Biochemist: The target is a bacterial helix-hairpin-helix DNA-binding motif class 1 domain-containing protein: MDEKEELANIFKHLADILAYLGEDRFKVRAYRRAAEALEELGEDVRKLAAEGKLQDVPGVGKAIARKIEEFLTTGRMHKYDEALRSVSDGIAELLKLPGLGPRTVAKLVEMGIDNPGALLRALAEGRAFPGLRVRWDEVKKVLEDL

The starting design is a 79-residue minibinder: GFNFNDENFTEDDMLEYFDAFEQAFKDTLKKLKEGGASEEDIERLRREYEYYYRRMKGAKNAEEFIRTFYEFHDYIERQ

A model of the two together, with the target as the first chain:
Amino acid sequence: MDEKEELANIFKHLADILAYLGEDRFKVRAYRRAAEALEELGEDVRKLAAEGKLQDVPGVGKAIARKIEEFLTTGRMHKYDEALRSVSDGIAELLKLPGLGPRTVAKLVEMGIDNPGALLRALAEGRAFPGLRVRWDEVKKVLEDL
Amino acid sequence: GFNFNDENFTEDDMLEYFDAFEQAFKDTLKKLKEGGASEEDIERLRREYEYYYRRMKGAKNAEEFIRTFYEFHDYIERQ
């Protein structure tokens, strides 16, 4: 996975964690757009950073550019590390699953399902989740491959 | 101006709000252009953006900064 894809995945996961935690929706939206911008970016992100052109990318402002630079120079992003420490590992992993948004994960946690193992067990036992619009067959396949 | 580097509102928080502010302006500008808005309407949006930008930058504290941010969003929702 190249650095651009890794950054996009980090921003997506960060946005989902922040939304789960109830962060301001405008800040959450900014992180989602940063992820989309990186997914669509045709240029090398490291080259843009070296040339001081990260903010030329639509969806990448000063806050996002600084986080990209931090990741490229240190291999870490403090904002993301902090977000990961603010939730359990189980919840963080649920928030990575394709097809599960922060609201759905919050509902699962309310039902006592707070990690991937618990979710897989519930699905294997045929538990139903009425009102949650999720492709449960696809989620189950992803969980079985973990 | 006020220094936003305190425990409850950091420089990163401020920059995140400015990123969101800039994006909201760009989204609204795109919407107006695609909807056939007049040059006068587009120029009005630019002037309002500059007005709210200056108020945010000159805010005395985090409460005023964030309130001004939301006032801009109320304005563009009516556009």

Where do they meet?

Structural biologist: Binder helix 1 lays acidic side chains along a basic surface that includes target Lys27, Arg33, Arg66, Lys67 and Lys79, while helix 3 gathers aromatic rings around target Phe26. However plausible, all structures and binding effects here are computed, not measured.

Biochemist: Is Glu16Phe a gain-of-affinity replacement?

Structural biologist: No, predicted affinity falls. Binder Glu16, in helix 1, forms salt bridges with target Lys27, Lys67 and Lys79 and a hydrogen bond with target Tyr31. Phenylalanine fits against target Ala30, Ala63 and Ile64, but that apparently cannot repay the lost polar bonds.

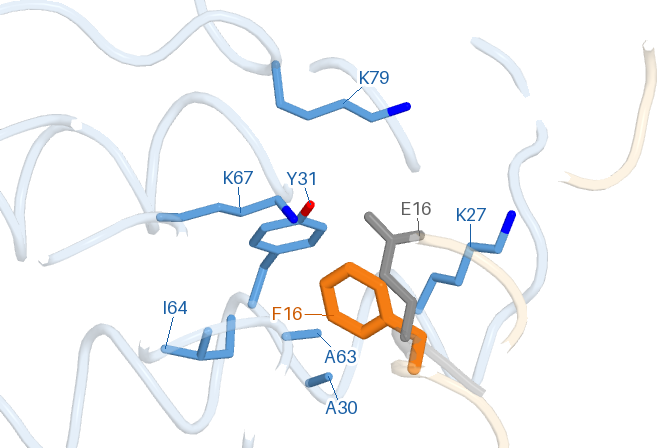
Glu16Phe near target Lys27, Tyr31, Lys67 and Lys79, with the old side chain gray, the new one orange and target residues blue. Dashes in these pictures mark polar contacts in a single prediction; the text counts only contacts that most of the models share.

Biochemist: Does the Glu11Asp/Asp19Asn/Phe69Leu mutant gain or lose affinity?

Structural biologist: It is predicted to lose a great deal. Originally, binder Glu11 pairs with target Arg66, binder Asp19 hydrogen-bonds to the target backbone, and binder Phe69 meets target Phe26. The mutant cannot be placed reliably, so its contacts cannot identify a culprit.

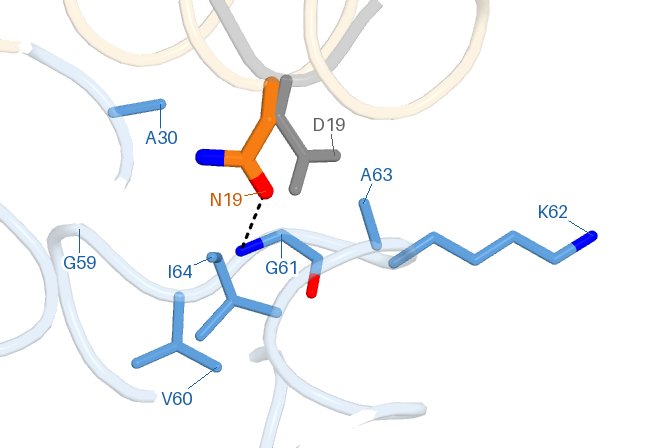
Asp19Asn near target Gly61, Lys62, Ala63 and Ile64.

Biochemist: With Asp19Asn alone, is the complex more or less stable?

Structural biologist: Less stable, as modelled. Binder Asp19 bonds to the backbone of target Lys62, Ala63 and Ile64, at a helix start where exposed amide groups welcome negative charge. Neutral asparagine bonds to target Gly61 instead, probably a poorer arrangement.

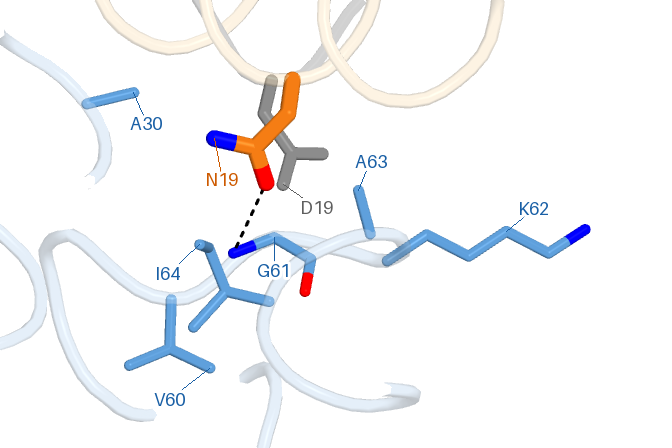
Asp19Asn beside target Gly61 through Ile64.

Biochemist: True or false: Leu15Pro/Tyr17Leu/Gln23Ser weakens binding.

Structural biologist: True, predicted binding is far weaker. The replacements alter helix 1 residues that touch target Ala63, Arg66, Asp24, Lys27 and Arg33, and no dependable binding geometry emerges. Proline may disrupt the helix, though its effect is not isolated.

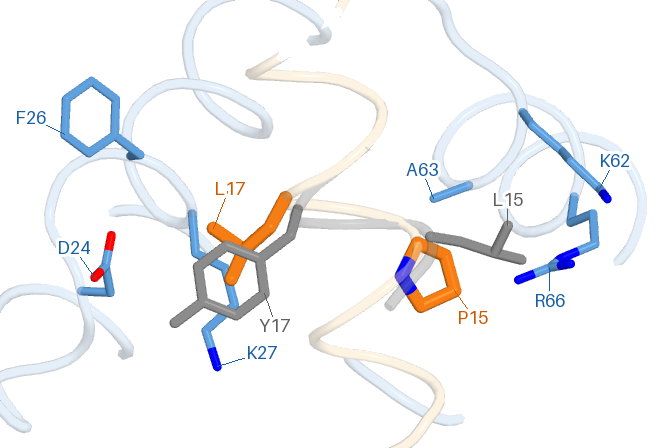
Leu15Pro/Tyr17Leu near target Asp24, Lys27, Ala63 and Arg66.

Biochemist: Does the binder do better with Gln23Val?

Structural biologist: Yes, it is predicted to bind better and becomes the running best. Binder Gln23 rests against target Arg33; valine keeps that contact and adds target Ala30. A compact nonpolar side chain seems to suit the alanine's methyl group and the arginine's hydrocarbon stem.

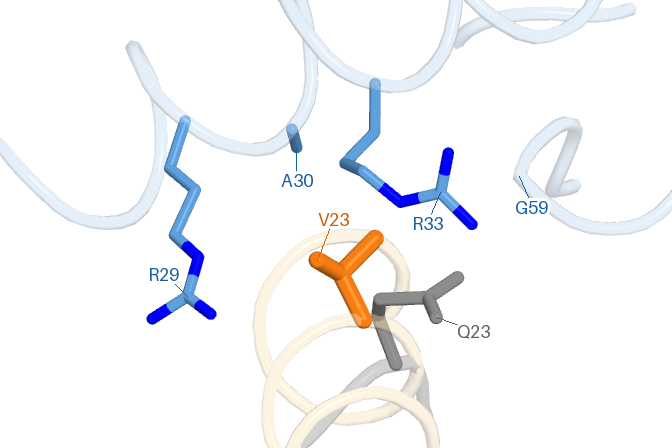
Gln23Val near target Arg29, Ala30, Arg33 and Gly59.

Biochemist: Does adding Asp12Glu/Phe18Leu/Lys26Leu raise affinity?

Structural biologist: Yes, computed affinity improves, and all three helix 1 replacements carry forward. In the Val23 design, binder Asp12 lacks a lasting partner, whereas the longer glutamate reaches target Lys67 and His78. Binder Leu26 gains a nonpolar contact with target Pro58, while position 18 stays uninvolved. Their contributions cannot be separated here.

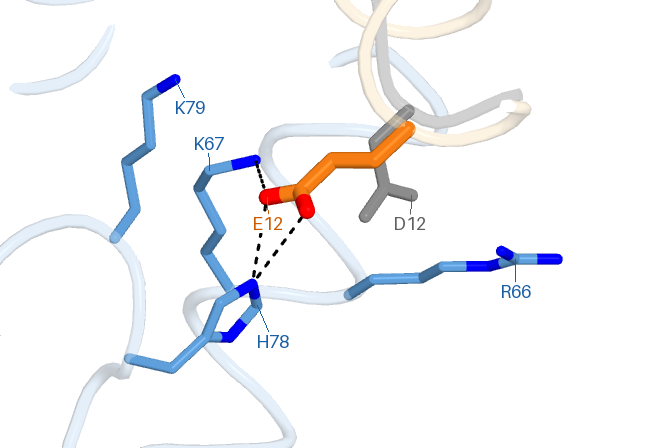
Asp12Glu near target Lys67 and His78.

Biochemist: Does Tyr17Trp gain or lose affinity against the running best?

Structural biologist: Neither; predicted affinity is conserved, so tyrosine stays. The larger ring touches target Asp24 as well as Lys27, but losses elsewhere, including binder His73's hydrogen bond to target Arg25, may offset that.

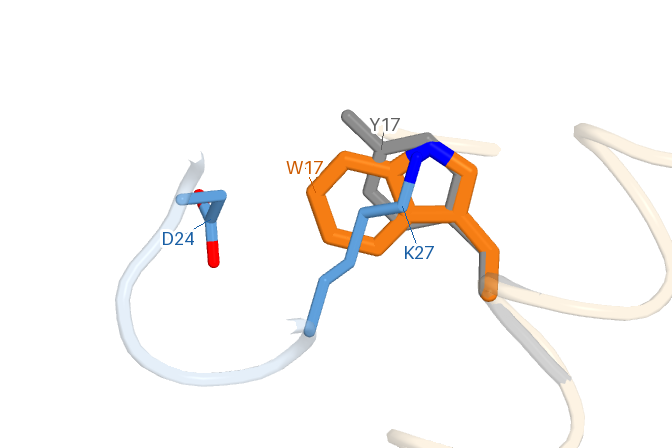
Tyr17Trp beside target Asp24 and Lys27.

Biochemist: Would Glu12Pro make the complex more or less stable?

Structural biologist: About equally stable in the prediction, and glutamate stays. Proline gives up the bonds to target Lys67 and His78, suggesting they are dispensable. Its position early in helix 1 may make it tolerable.

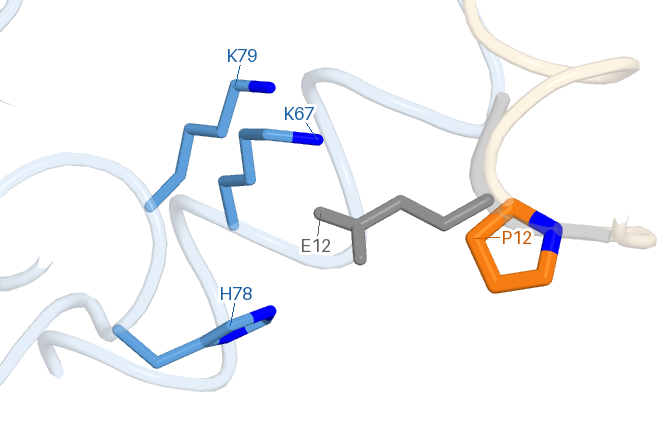
Glu12Pro near target Lys67, His78 and Lys79.

Biochemist: True or false: Glu50Arg makes a weaker binder.

Structural biologist: False; modelled binding barely shifts, and the replacement is dropped. Neither side chain at this helix 2 position engages the target, which probably explains why reversing the charge matters little.

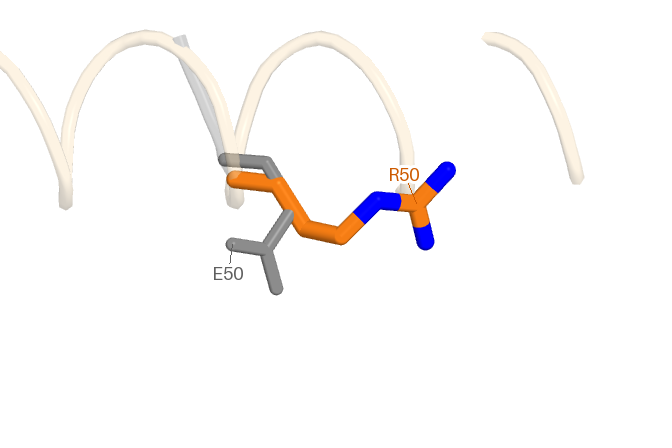
Glu50Arg, with no target residue close enough to show.

Biochemist: Is binding better with Glu12Arg/Glu16Asp/Asp27Val?

Structural biologist: No, it is predicted to be far worse, and the binder sits differently. Its Arg12 has no partner, its Asp16 trades the target lysines for Arg29, and its position 27, previously paired with that arginine, now meets target Tyr20. Shortening one acid and removing two plausibly spoils the charge match.

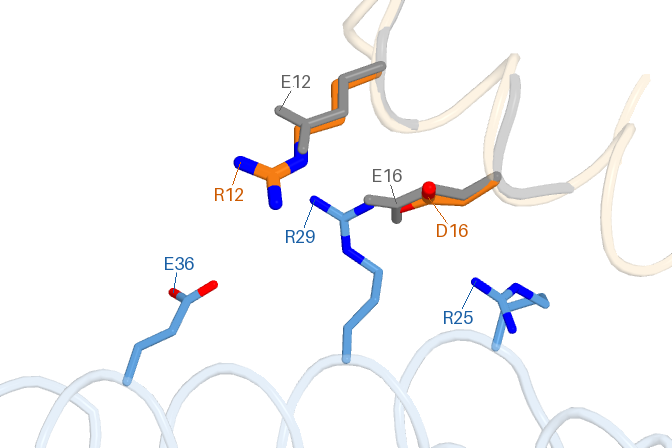
Glu12Arg/Glu16Asp near target Arg25, Arg29 and Glu36, with the old binder overlaid on the new pose.

Biochemist: Is Asp13Thr a gain-of-affinity replacement?

Structural biologist: No, expected affinity is unchanged, so aspartate remains. Binder Asp13 pairs with target Lys27 in the starting design but no longer in the running best, and threonine finds no partner either.

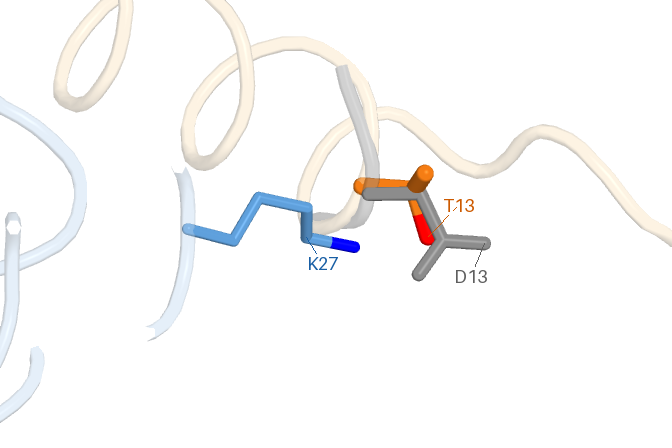
Asp13Thr near target Lys27.

Biochemist: Does Glu16Gln/Asp27Ala/Tyr70Asp gain or lose affinity?

Structural biologist: It loses heavily in the prediction. Binder Gln16 keeps the hydrogen bond to target Tyr31 but cannot form the lysine salt bridges. Binder Ala27 gives up target Arg29, and binder Asp70 loses tyrosine's hold on target Asp24 and Phe26. Each loss could contribute.

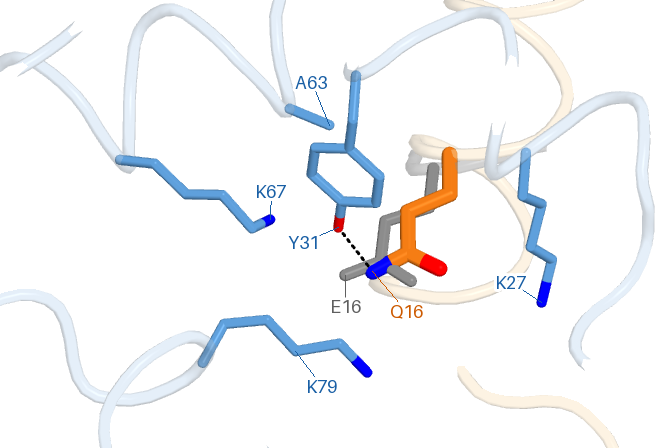
Glu16Gln among target Lys27, Tyr31, Lys67 and Lys79.

Biochemist: With Phe69Leu alone, is the complex more or less stable?

Structural biologist: About equally stable, as computed, and phenylalanine stays. Leucine in helix 3 only grazes target Phe26, but binder Asp13 and Tyr17 regain contacts with target Lys27 and Asp24, respectively, perhaps compensating.

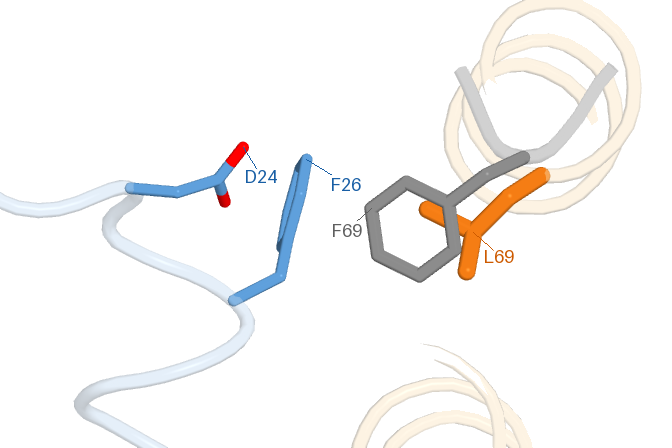
Phe69Leu beside target Asp24 and Phe26.

Biochemist: True or false: Asp6Leu/Tyr17Trp/His73Ala weakens binding.

Structural biologist: False; predicted binding strengthens, making this the running best. Binder Trp17 spans target Asp24 and Lys27. Binder Ala73 loses the bond to target Arg25 but still touches target Phe26, which binder Ala24 now reaches too, perhaps because there is more room. Binder loop position 6 stays unengaged. Tyr17Trp alone changes little, so the gain seems to need at least one companion.

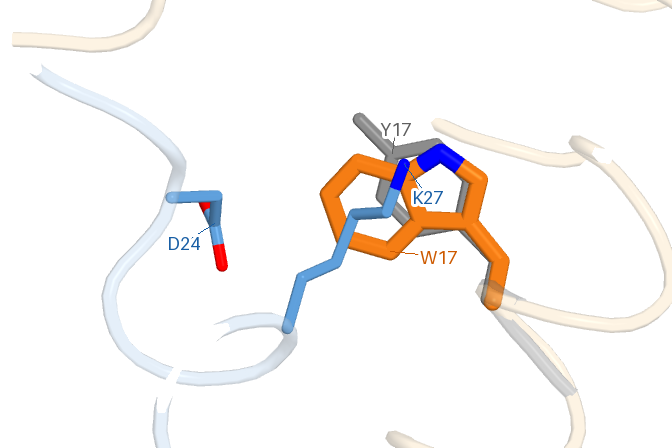
Tyr17Trp beside target Asp24 and Lys27.

Biochemist: Does Glu12Asn/Leu15Gln/Phe69Leu bind better?

Structural biologist: No, worse, by prediction. Binder Asn12 loses target Lys67 and His78, binder Gln15 loses leucine's contact with target Arg66, and binder Leu69 scarcely reaches target Phe26. Binder Glu16 also lets go of target Tyr31 and Lys79. Positions 12 and 69 tolerate earlier single replacements, so I suspect the polar Gln15, though nothing isolates it.

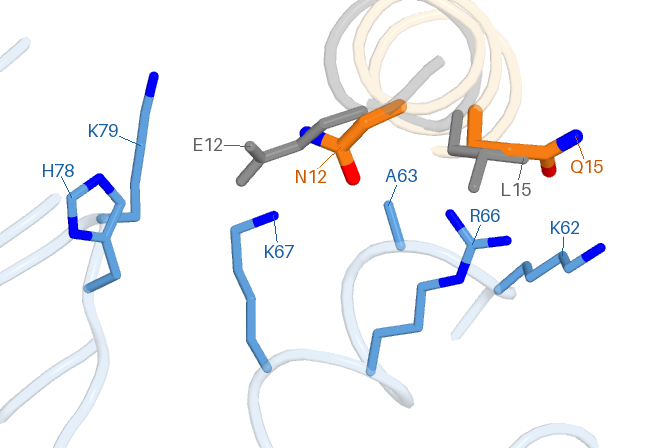
Glu12Asn/Leu15Gln near target Ala63, Arg66, Lys67 and His78.

Biochemist: Does Asn61Asp raise affinity?

Structural biologist: No, computed affinity holds level, and asparagine stays. This binder loop position makes no lasting contact either way, so the added charge is probably too remote to help.

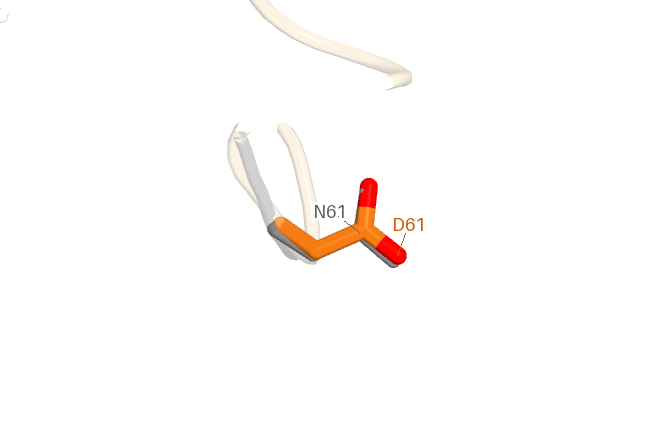
Asn61Asp, with no target residue close enough to show.

Biochemist: Does Asp13Thr gain or lose affinity in the current running best?

Structural biologist: Neither; predicted affinity is conserved, and the replacement is left out. Neither side chain engages the target. Binder Leu26 slips off target Pro58 without evident cost.

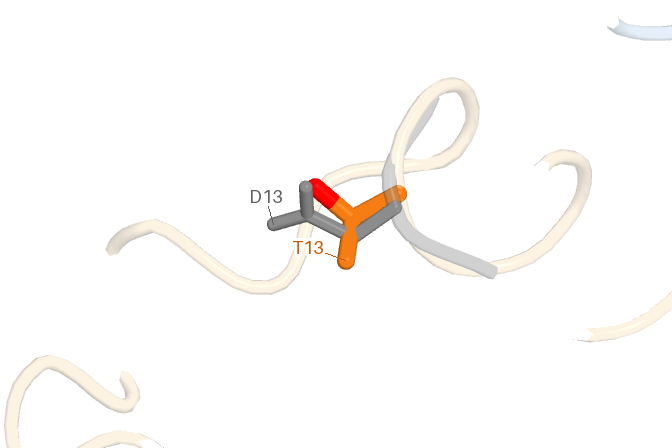
Asp13Thr, with no target residue close enough to show.

Biochemist: Which design is best overall?

Structural biologist: The one carrying Asp6Leu/Asp12Glu/Tyr17Trp/Phe18Leu/Gln23Val/Lys26Leu/His73Ala. It is predicted to bind far better than the start, with a confidently modelled interface.

Its sequence is: GFNFNLENFTEEDMLEWLDAFEVAFLDTLKKLKEGGASEEDIERLRREYEYYYRRMKGAKNAEEFIRTFYEFADYIERQ

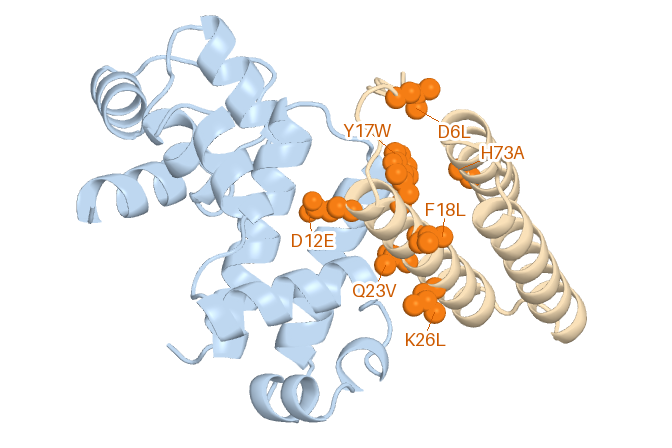
The final complex, with the target pale blue, the binder pale orange and side chains that differ from the start as orange spheres.

Biochemist: What does this target want from a binder?

Structural biologist: The predictions favor precisely placed acids on binder helix 1: Glu16 among the target's Lys27, Lys67 and Lys79, and Asp19 against the backbone of the target's Lys62 to Ile64. Binder Glu11, Asp27 and Glu77 also pair with target arginines, though their separate value is untested.

They also favor nonpolar contacts, most clearly binder Val23 against target Ala30 and Arg33, and probably binder Leu15 against target Ala63 and Arg66. Around target Phe26, the preferred binder combines small Ala20, Ala24 and Ala73 with aromatic Phe69 and Tyr70. Binder positions 12, 13, 17, 50, 61 and 69 allow some variation. The predictions argue against removing the charge at binder position 16 or 19 and, less certainly, against shortening Glu16 or putting proline or a polar side chain at position 15.